The target is a dinitrogenase iron-molybdenum cofactor biosynthesis domain-containing protein from Bacteroidota.

Target sequence, possibly a single domain of the protein: MSKKKLAMPLENGYLAQHFGHSREFAFFEIEDNKIVKEYRQEPPPHAEGTIPRWLVQNQATDILVGGIGPKAIEILYNQGINVYVGVAVDEAVNLALDFINGDLKFGQNYCHH

Starting nanobody (VHH), numbered sequentially along the chain: QVQLVESGGGLVQSGDSLRLSCTASGRTFGIITMGWYRQAPGKRRELVADIISGILKNYADSVKGRFTISRDNTKDTVYLQMNSLKPEDTAVYYCNAKNGALDKDYWGKGTQVTVSS

Computed backbone of the complex, before any changes:
């Protein structure tokens, strides 16, 4: 059975553009491709490594962000967390449903120019 | 379903360069990692290089400094620039793509690289 916990930084209920400056994260617990729980938490103060460690402590498996640096990606990846960079701004639940359905767009992968 | 098509393999001399490319087509949303594996006759398939989230690059020790991976996110295409090729680089090179949300790996059919002395 597949269990995932999807995390994303929020700003006013929408995906925040920067990983490290958000004061609220949404978490979606996903079992068998269904959202079984949603909750919000305030992250610790931004400092080197604090937010990645906090995400590990919350058992996040996947993170959606607009922007993030390679050091933060490396920390998260080494802990087994997938990071989806360049995700378009949308409401948290819409992004979670796109993720579940395998339709999540990120990194502007589908810009044909 | 995702299809991966490799190109750029061939027969070259020691010291030459080759550039492999791999284009993903089909339902390509959610692919978080693309990369290259290789398998020589009688050996296990090994990771050569991958690129994670379009940003983090990893290389096998045997190719560091000689090979460069890159990804064109606008075309779902990954490249492997192989410089200073050696006979021990001779193998079938396979493109790989991973979808993290679906927990699925996709593999190309492979392209032969042969390096003669």
């Amino acid at each position: 059975m597949s269990k995932k916990k999807l995390a994303m930084p929020l700003e006013n209920g929408y995906l925040a553009q920067h990983f490290g400056h958000s004061r609220e994260f949404a978490f979606f617990e996903i079992e068998d491709n269904k959202i079984v729980k949603e909750y919000r938490q305030e992250p610790p103060p931004h400092a080197e490594g604090t937010i990645p460690r906090w995400l590990v402590q919350n058992q996040a498996t996947d993170i959606l962000v607009g922007g993030i640096g390679p050091k933060a990606i490396e920390i998260l990846y080494n802990q087994g967390i997938n990071v989806y960079v360049g995700v378009a701004v949308d409401e948290a639940v819409n992004l979670a449903l796109d993720f579940i359905n395998g339709d999540l767009k990120f990194g502007q992968n589908y810009c044909h120019h | 379903q995702v299809q991966l098509v490799e190109s750029g393999g061939g027969l070259v001399q020691s010291g030459d360069s080759l550039r492999l490319s791999c284009t993903a087509s089909g339902r390509t949303f959610g692919i978080i990692t693309m990369g290259w594996y290789r398998q020589a006759p009688g050996k296990r398939r090994e990771l050569v290089a991958d690129i994670i989230s379009g940003i983090l690059k990893n290389y096998a020790d045997s190719v560091k400094g000689r090979f460069t991976i890159s990804r064109d996110n606008t075309k779902d295409t990954v490249y492997l620039q192989m410089n200073s090729l050696k006979p021990e680089d001779t193998a079938v090179y396979y493109c790989n793509a991973k979808n993290g949300a679906l927990d699925k790996d996709y593999w190309g059919k492979g392209t032969q690289v042969t390096v003669s002395s």

All structures and outcomes here are computed, and statements about binding reflect the predicted quality of the interface, with no experiment behind them.

The first step, R27Y/G30V in the nanobody's CDR1, is predicted to be deleterious. In the starting design, Arg27 forms a salt bridge with target Asp103 and a hydrogen bond to the backbone of target Asn101, while Gly30 grazes target Tyr84, Leu104 and Phe106. The variant cannot be placed reliably on the target. Tyrosine lacks the charge for the salt bridge, and valine may crowd a spot that suits glycine, but the two effects cannot be separated. The starting design remains the running best.

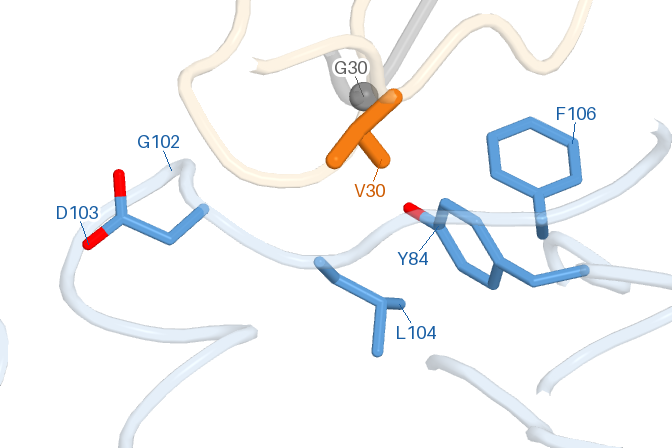
G30V near target Tyr84, Leu104 and Phe106, with the old residue in gray, the new one in orange and target residues in blue. Each close-up shows one of several predicted models, with close polar atoms joined by dashes; the text counts only contacts that most of the models share.

F29W, also in CDR1, is predicted to be roughly neutral. Phe29 lies against target Asp103 and Lys105, whereas the larger tryptophan rests on target Gly102. Binder Ile32 gains a contact with target Phe106, and the backbone of binder Gly100 gains a hydrogen bond to target Asn82. These gains may be offset by losses, which include the Arg27 salt bridge and the contact of binder Leu102 with target Gly102. The variant is not kept.

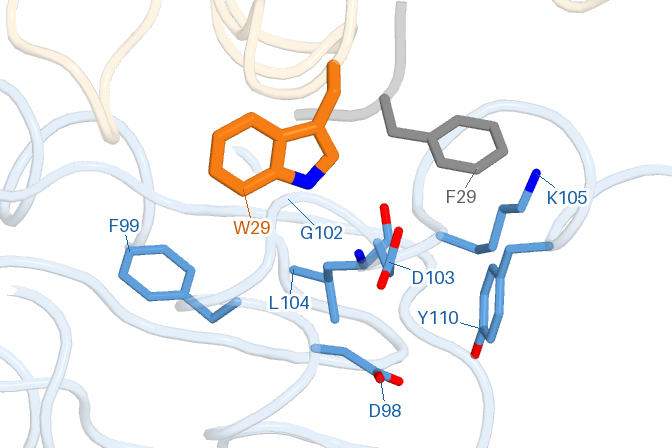
F29W among target Phe99, Gly102, Asp103 and Lys105.

With F29W/I31V, computed binding goes up. The nanobody shifts on the target, and Trp29 now reaches target Phe99 as well as Gly102, giving its ring an aromatic partner. Binder Ile32 meets target Phe106 and binder Ser53 settles against target Ile73 and Val83, although the Arg27 salt bridge is again lost. Val31 only brushes target Phe106, as Ile31 did. Since tryptophan alone made little difference, the smaller residue at 31 may let the loop seat better, but I31V is not tested by itself. Both replacements enter the running best.

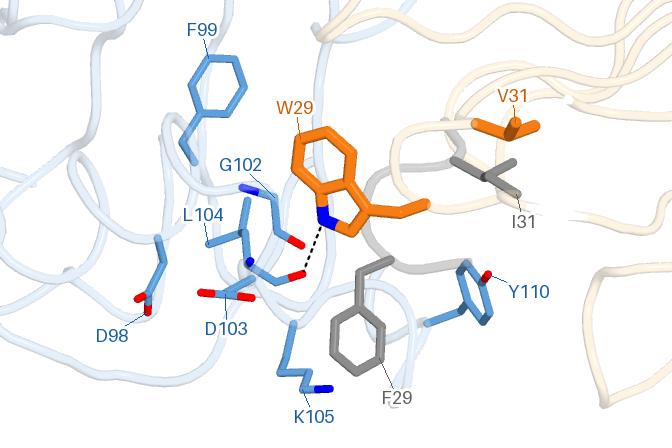
F29W/I31V, shown with target Phe99, Gly102, Asp103 and Lys105.

N58R, in CDR2, brings a predicted gain. Asn58 has no consistent contact with the target, and the longer arginine just reaches Tyr77 on a target helix. Arginine can interact favorably with an aromatic ring, but so light a touch explains the result only in part. The replacement is carried forward.

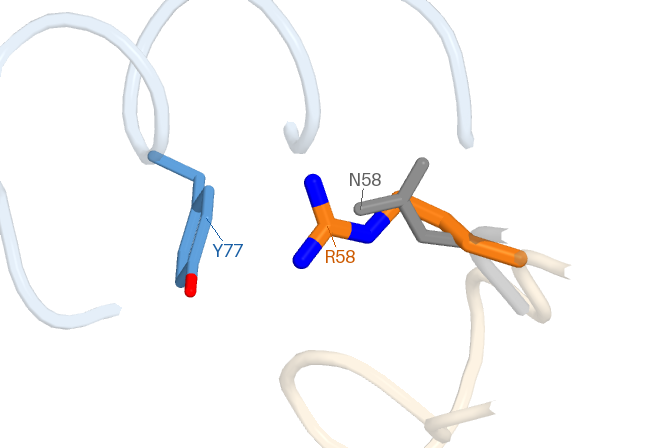
N58R beside target Tyr77.

Predicted affinity falls sharply with G100N in CDR3. The backbone of Gly100 hydrogen-bonds to target Lys4 and Asn82. Asparagine still bonds to Asn82 and also lies against it, but the bond to Lys4 disappears, along with the salt bridge from binder Asp103 to that same lysine. The loop probably needs the small size or backbone freedom of glycine to engage Lys4, and Gly100 stays.

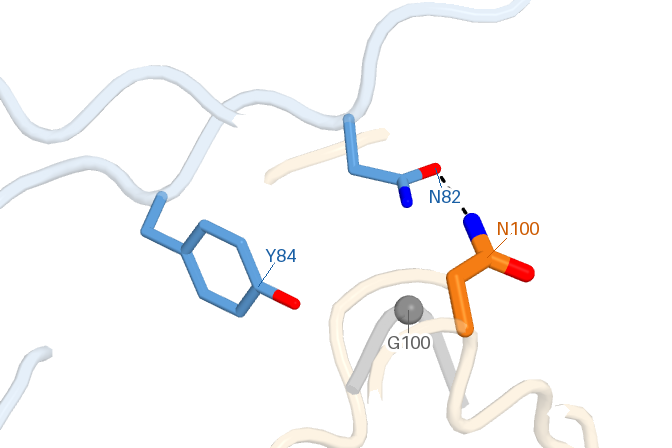
G100N next to target Asn82 and Tyr84.

T33V, in CDR1, leaves computed binding about the same. Thr33 makes no lasting contact, while valine, similar in shape but nonpolar, leans on target Tyr77. Binder Arg27 gains a hydrogen bond to the backbone of target Gly102 and binder Ala101 touches target Phe99, but Ser53 loses its packing against target Val83. The changes seem to cancel, and the running best keeps threonine.

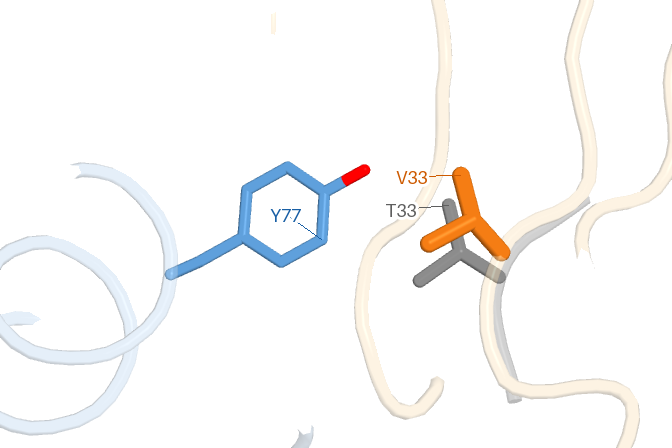
T33V beside target Tyr77.

The step I55T/A101I, spanning CDR2 and CDR3, gives a predicted loss. Binder Ile55 sits against target Ile73 and Val85, which the smaller, polar threonine hardly reaches. Ile101 keeps the backbone hydrogen bond that Ala101 makes to target Tyr84 and adds side-chain contacts with target Tyr84 and Phe99. New hydrogen bonds appear nearby, but Trp29 leaves target Phe99 and Ser53 leaves target Ile73. Weaker hydrophobic contact at 55 or competition for Phe99 from 101 could be responsible. Neither replacement is kept.

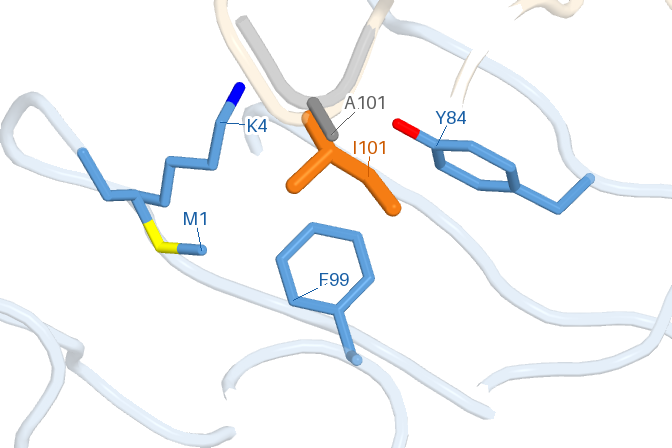
A101I among target Lys4, Tyr84 and Phe99.

I52F, in CDR2, is predicted to be deleterious. Ile52 contacts target Ile73 and Tyr77, and phenylalanine extends this to target Asn82 and Val83. Binder Leu56 and Arg58 also close in on Tyr77. However, the neighboring Ser53 loses its packing against both Ile73 and Val83. The ring appears to win its extra contacts by displacing a well-seated neighbor, and isoleucine is retained.

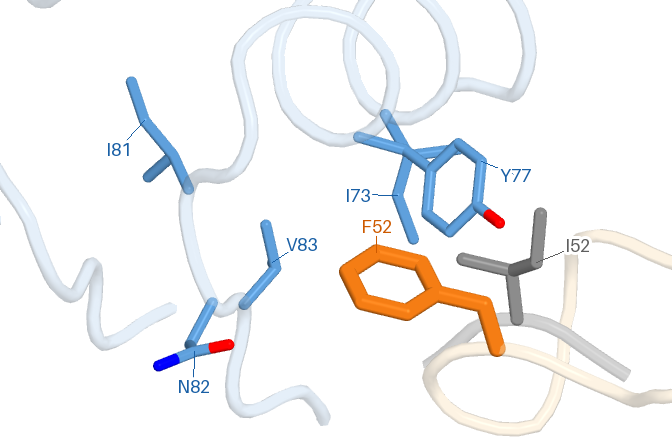
I52F with target Ile73, Tyr77, Asn82 and Val83.

Computed binding goes down steeply with V31L/S53G, in CDR1 and CDR2. In the running best, Val31 skims target Phe106, while Ser53 fits against target Ile73 and Val83 and hydrogen-bonds to the Val83 backbone. The variant has no dependable binding position. Glycine removes the serine side chain and loosens the loop, and leucine restores bulk at 31. Either could do harm, and both are discarded.

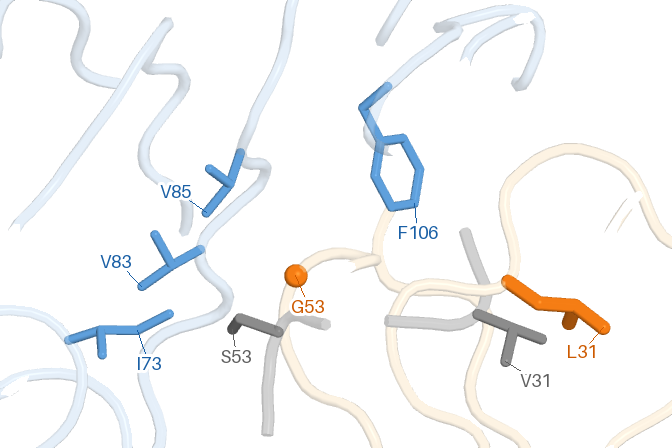
V31L/S53G, shown with target Ile73, Val83, Val85 and Phe106.

For W29F/I52F, in CDR1 and CDR2, predicted affinity falls. The nanobody shifts, and residue 29 leaves target Phe99 and Gly102 for its original partners, target Asp103 and Lys105. Phe52 again spreads onto target Asn82 and Val83 while Ser53 loses its packing, and binder Gly100 drops its hydrogen bond to Asn82. Because I52F is already unfavorable alone, this step says little about the separate cost of removing tryptophan. The running best is unchanged.

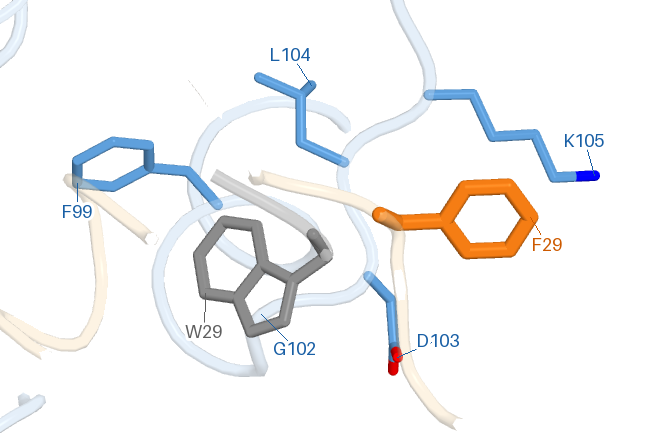
W29F among target Phe99, Gly102, Asp103 and Lys105.

S53T, in CDR2, produces a large predicted loss. Threonine keeps the hydroxyl of serine and adds only a methyl group, yet the model no longer finds a convincing way to dock the nanobody. Ser53 lies close against target Ile73 and Val83 while bonding to the Val83 backbone, so the site probably has no room for a branched side chain. Serine stays.

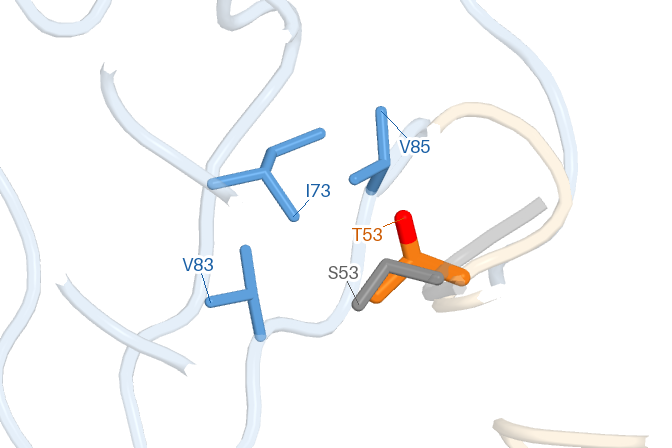
S53T next to target Ile73, Val83 and Val85.

G30L/I52T, in CDR1 and CDR2, is predicted to be strongly deleterious. Beforehand, Gly30 lightly touches target Tyr84 and Phe106, and Ile52 rests on target Ile73 and Tyr77. Afterward, the placement of the nanobody is too uncertain to read contacts from. Leucine may crowd the aromatic residues, and threonine puts a hydroxyl on a hydrophobic surface. Both variants that replace Gly30 fail to dock reliably, which suggests that glycine matters, though each carries a second change. The pair is dropped.

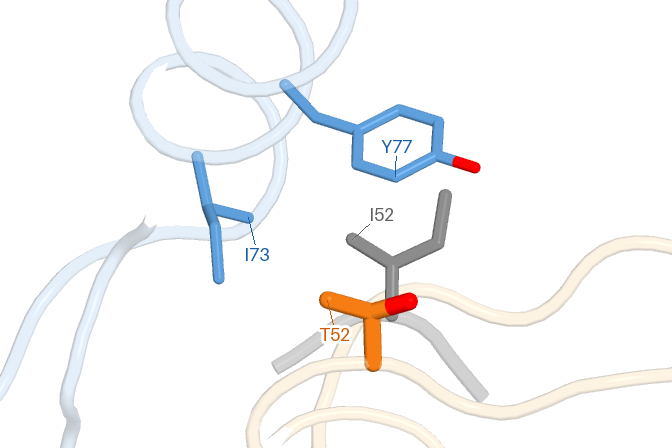
I52T beside target Ile73 and Tyr77.

Predicted affinity rises with N99D in CDR3. Neither asparagine nor aspartate makes a stable contact with the target, and the one new interaction is between binder Ala101 and target Phe99. The contacts therefore offer little explanation. The negative charge might help position the loop or complement nearby positive charge such as target Lys4, but this is conjecture. Asp99 joins the running best.

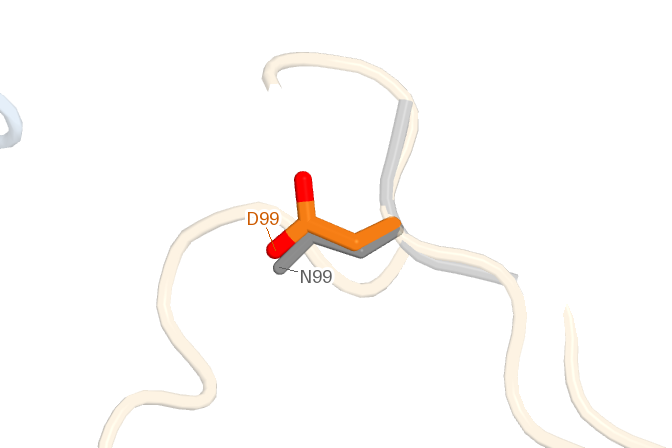
N99D, with no target residue close enough to be drawn.

I52R, in CDR2, leads to a large predicted loss. Arginine touches target Tyr77, as isoleucine does in the running best, but the surrounding contacts change. Trp29 loses target Phe99 and Leu104, and Ser53 loses target Ile73. New hydrogen bonds, from Trp29 to the backbone of target Gly102 and from Ser53 to target Tyr77, evidently do not compensate. A long, charged side chain seems a poor fit for this largely nonpolar spot, and it is not adopted.

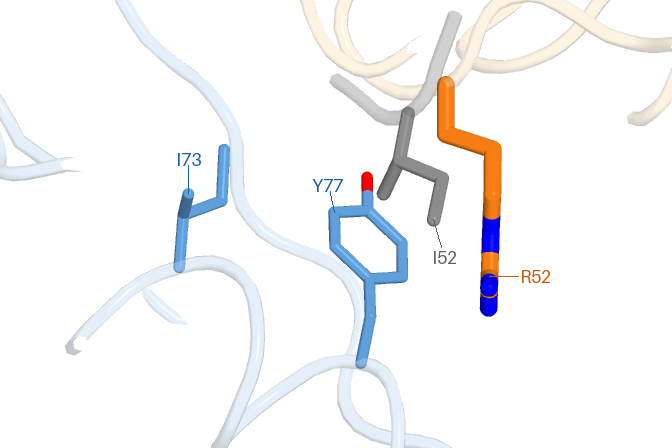
I52R beside target Ile73 and Tyr77.

At the same position, I52V is predicted to be about neutral. Valine is one carbon shorter than isoleucine and preserves the contact with target Tyr77. Trp29 again loses target Phe99 and Leu104, so that change alone is unlikely to explain the result with arginine. Position 52 appears to accept either compact, branched hydrophobic residue. With no advantage to valine, the running best keeps Ile52.

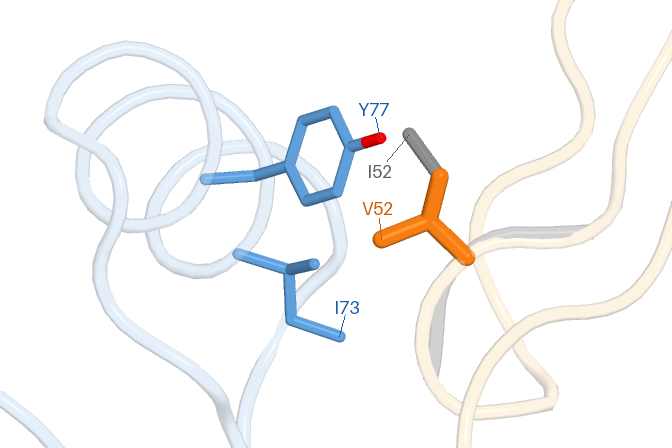
I52V beside target Ile73 and Tyr77.

With L56I, in CDR2, computed binding goes down. Leu56 lies along the target helix at Ile73 and Glu74, whereas isoleucine contacts Pro70 and Ile73. At the same time, binder Ile55 loses target Pro70 and Ser53 loses target Ile73. The two side chains are equal in size, so the likely cause is shape: branching closer to the backbone may disturb how the neighbors sit. Leucine is retained.

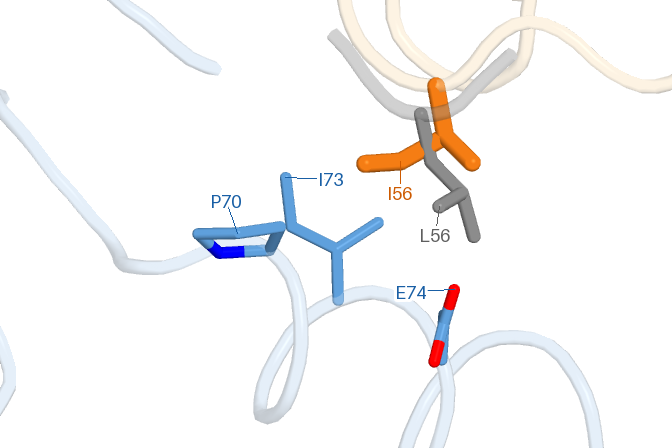
L56I with target Pro70, Ile73 and Glu74.

V31P, in CDR1, is predicted to be highly deleterious. Proline makes the same faint contact with target Phe106 as valine, and the differences lie elsewhere. Trp29 and binder Ala101 both lose target Phe99, and Ala101 also loses its backbone hydrogen bond to target Tyr84. Proline restricts the backbone and has no amide hydrogen, so it may reshape CDR1 enough to unsettle CDR3 as well. Val31 stays.

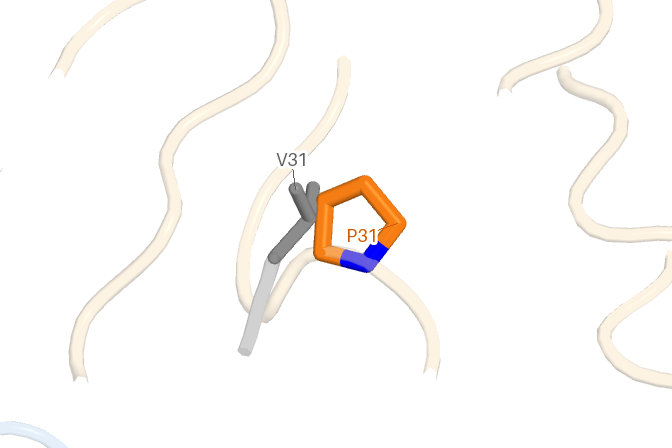
V31P, with no target residue near enough to appear.

The best design overall carries F29W/I31V/N58R/N99D. Its computed binding is much better than that of the starting design, although confidence in the modelled interface is only moderate.

Final sequence: QVQLVESGGGLVQSGDSLRLSCTASGRTWGVITMGWYRQAPGKRRELVADIISGILKRYADSVKGRFTISRDNTKDTVYLQMNSLKPEDTAVYYCNAKDGALDKDYWGKGTQVTVSS

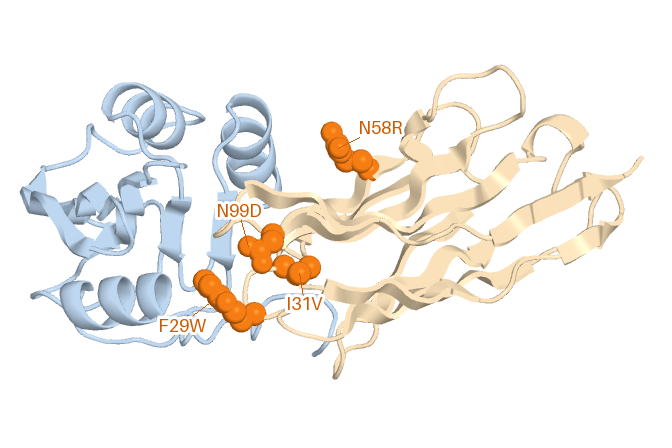
The whole final complex, with the target in pale blue, the binder in pale orange and the side chains that differ from the start as orange spheres.

Against this target, the predictions favor a closely fitted, mostly hydrophobic CDR2. Binder position 52 suits isoleucine or valine against target Tyr77. Ser53 supplies a small side chain between target Ile73 and Val83 and a hydrogen bond to the Val83 backbone. Ile55 covers target Pro70, Ile73 and Val85, and Leu56 lies on target Ile73 and Glu74.

In CDR1, the favored combination is Trp29, against target Phe99, Gly102 and Leu104, together with valine at 31, while Ile32 covers target Asn82, Tyr84 and Phe106. CDR3 provides polar anchors: the Gly100 backbone bonds to target Lys4 and Asn82, the Ala101 backbone bonds to target Tyr84, and binder Asp103 pairs with target Lys4 and Ser2. Binder Arg58 and Asp99 each improve predicted binding despite little or no direct contact.

The predictions disfavor phenylalanine or arginine at binder position 52, branching next to the backbone at 53 or 56, proline at 31 and asparagine in place of Gly100. Larger residues at 30 and threonine at 55 are also suspect, although they are tested only in pairs. Extra contacts do not by themselves raise computed binding, and several unfavorable replacements add them while pulling Ser53 or the CDR3 anchors away from their target partners.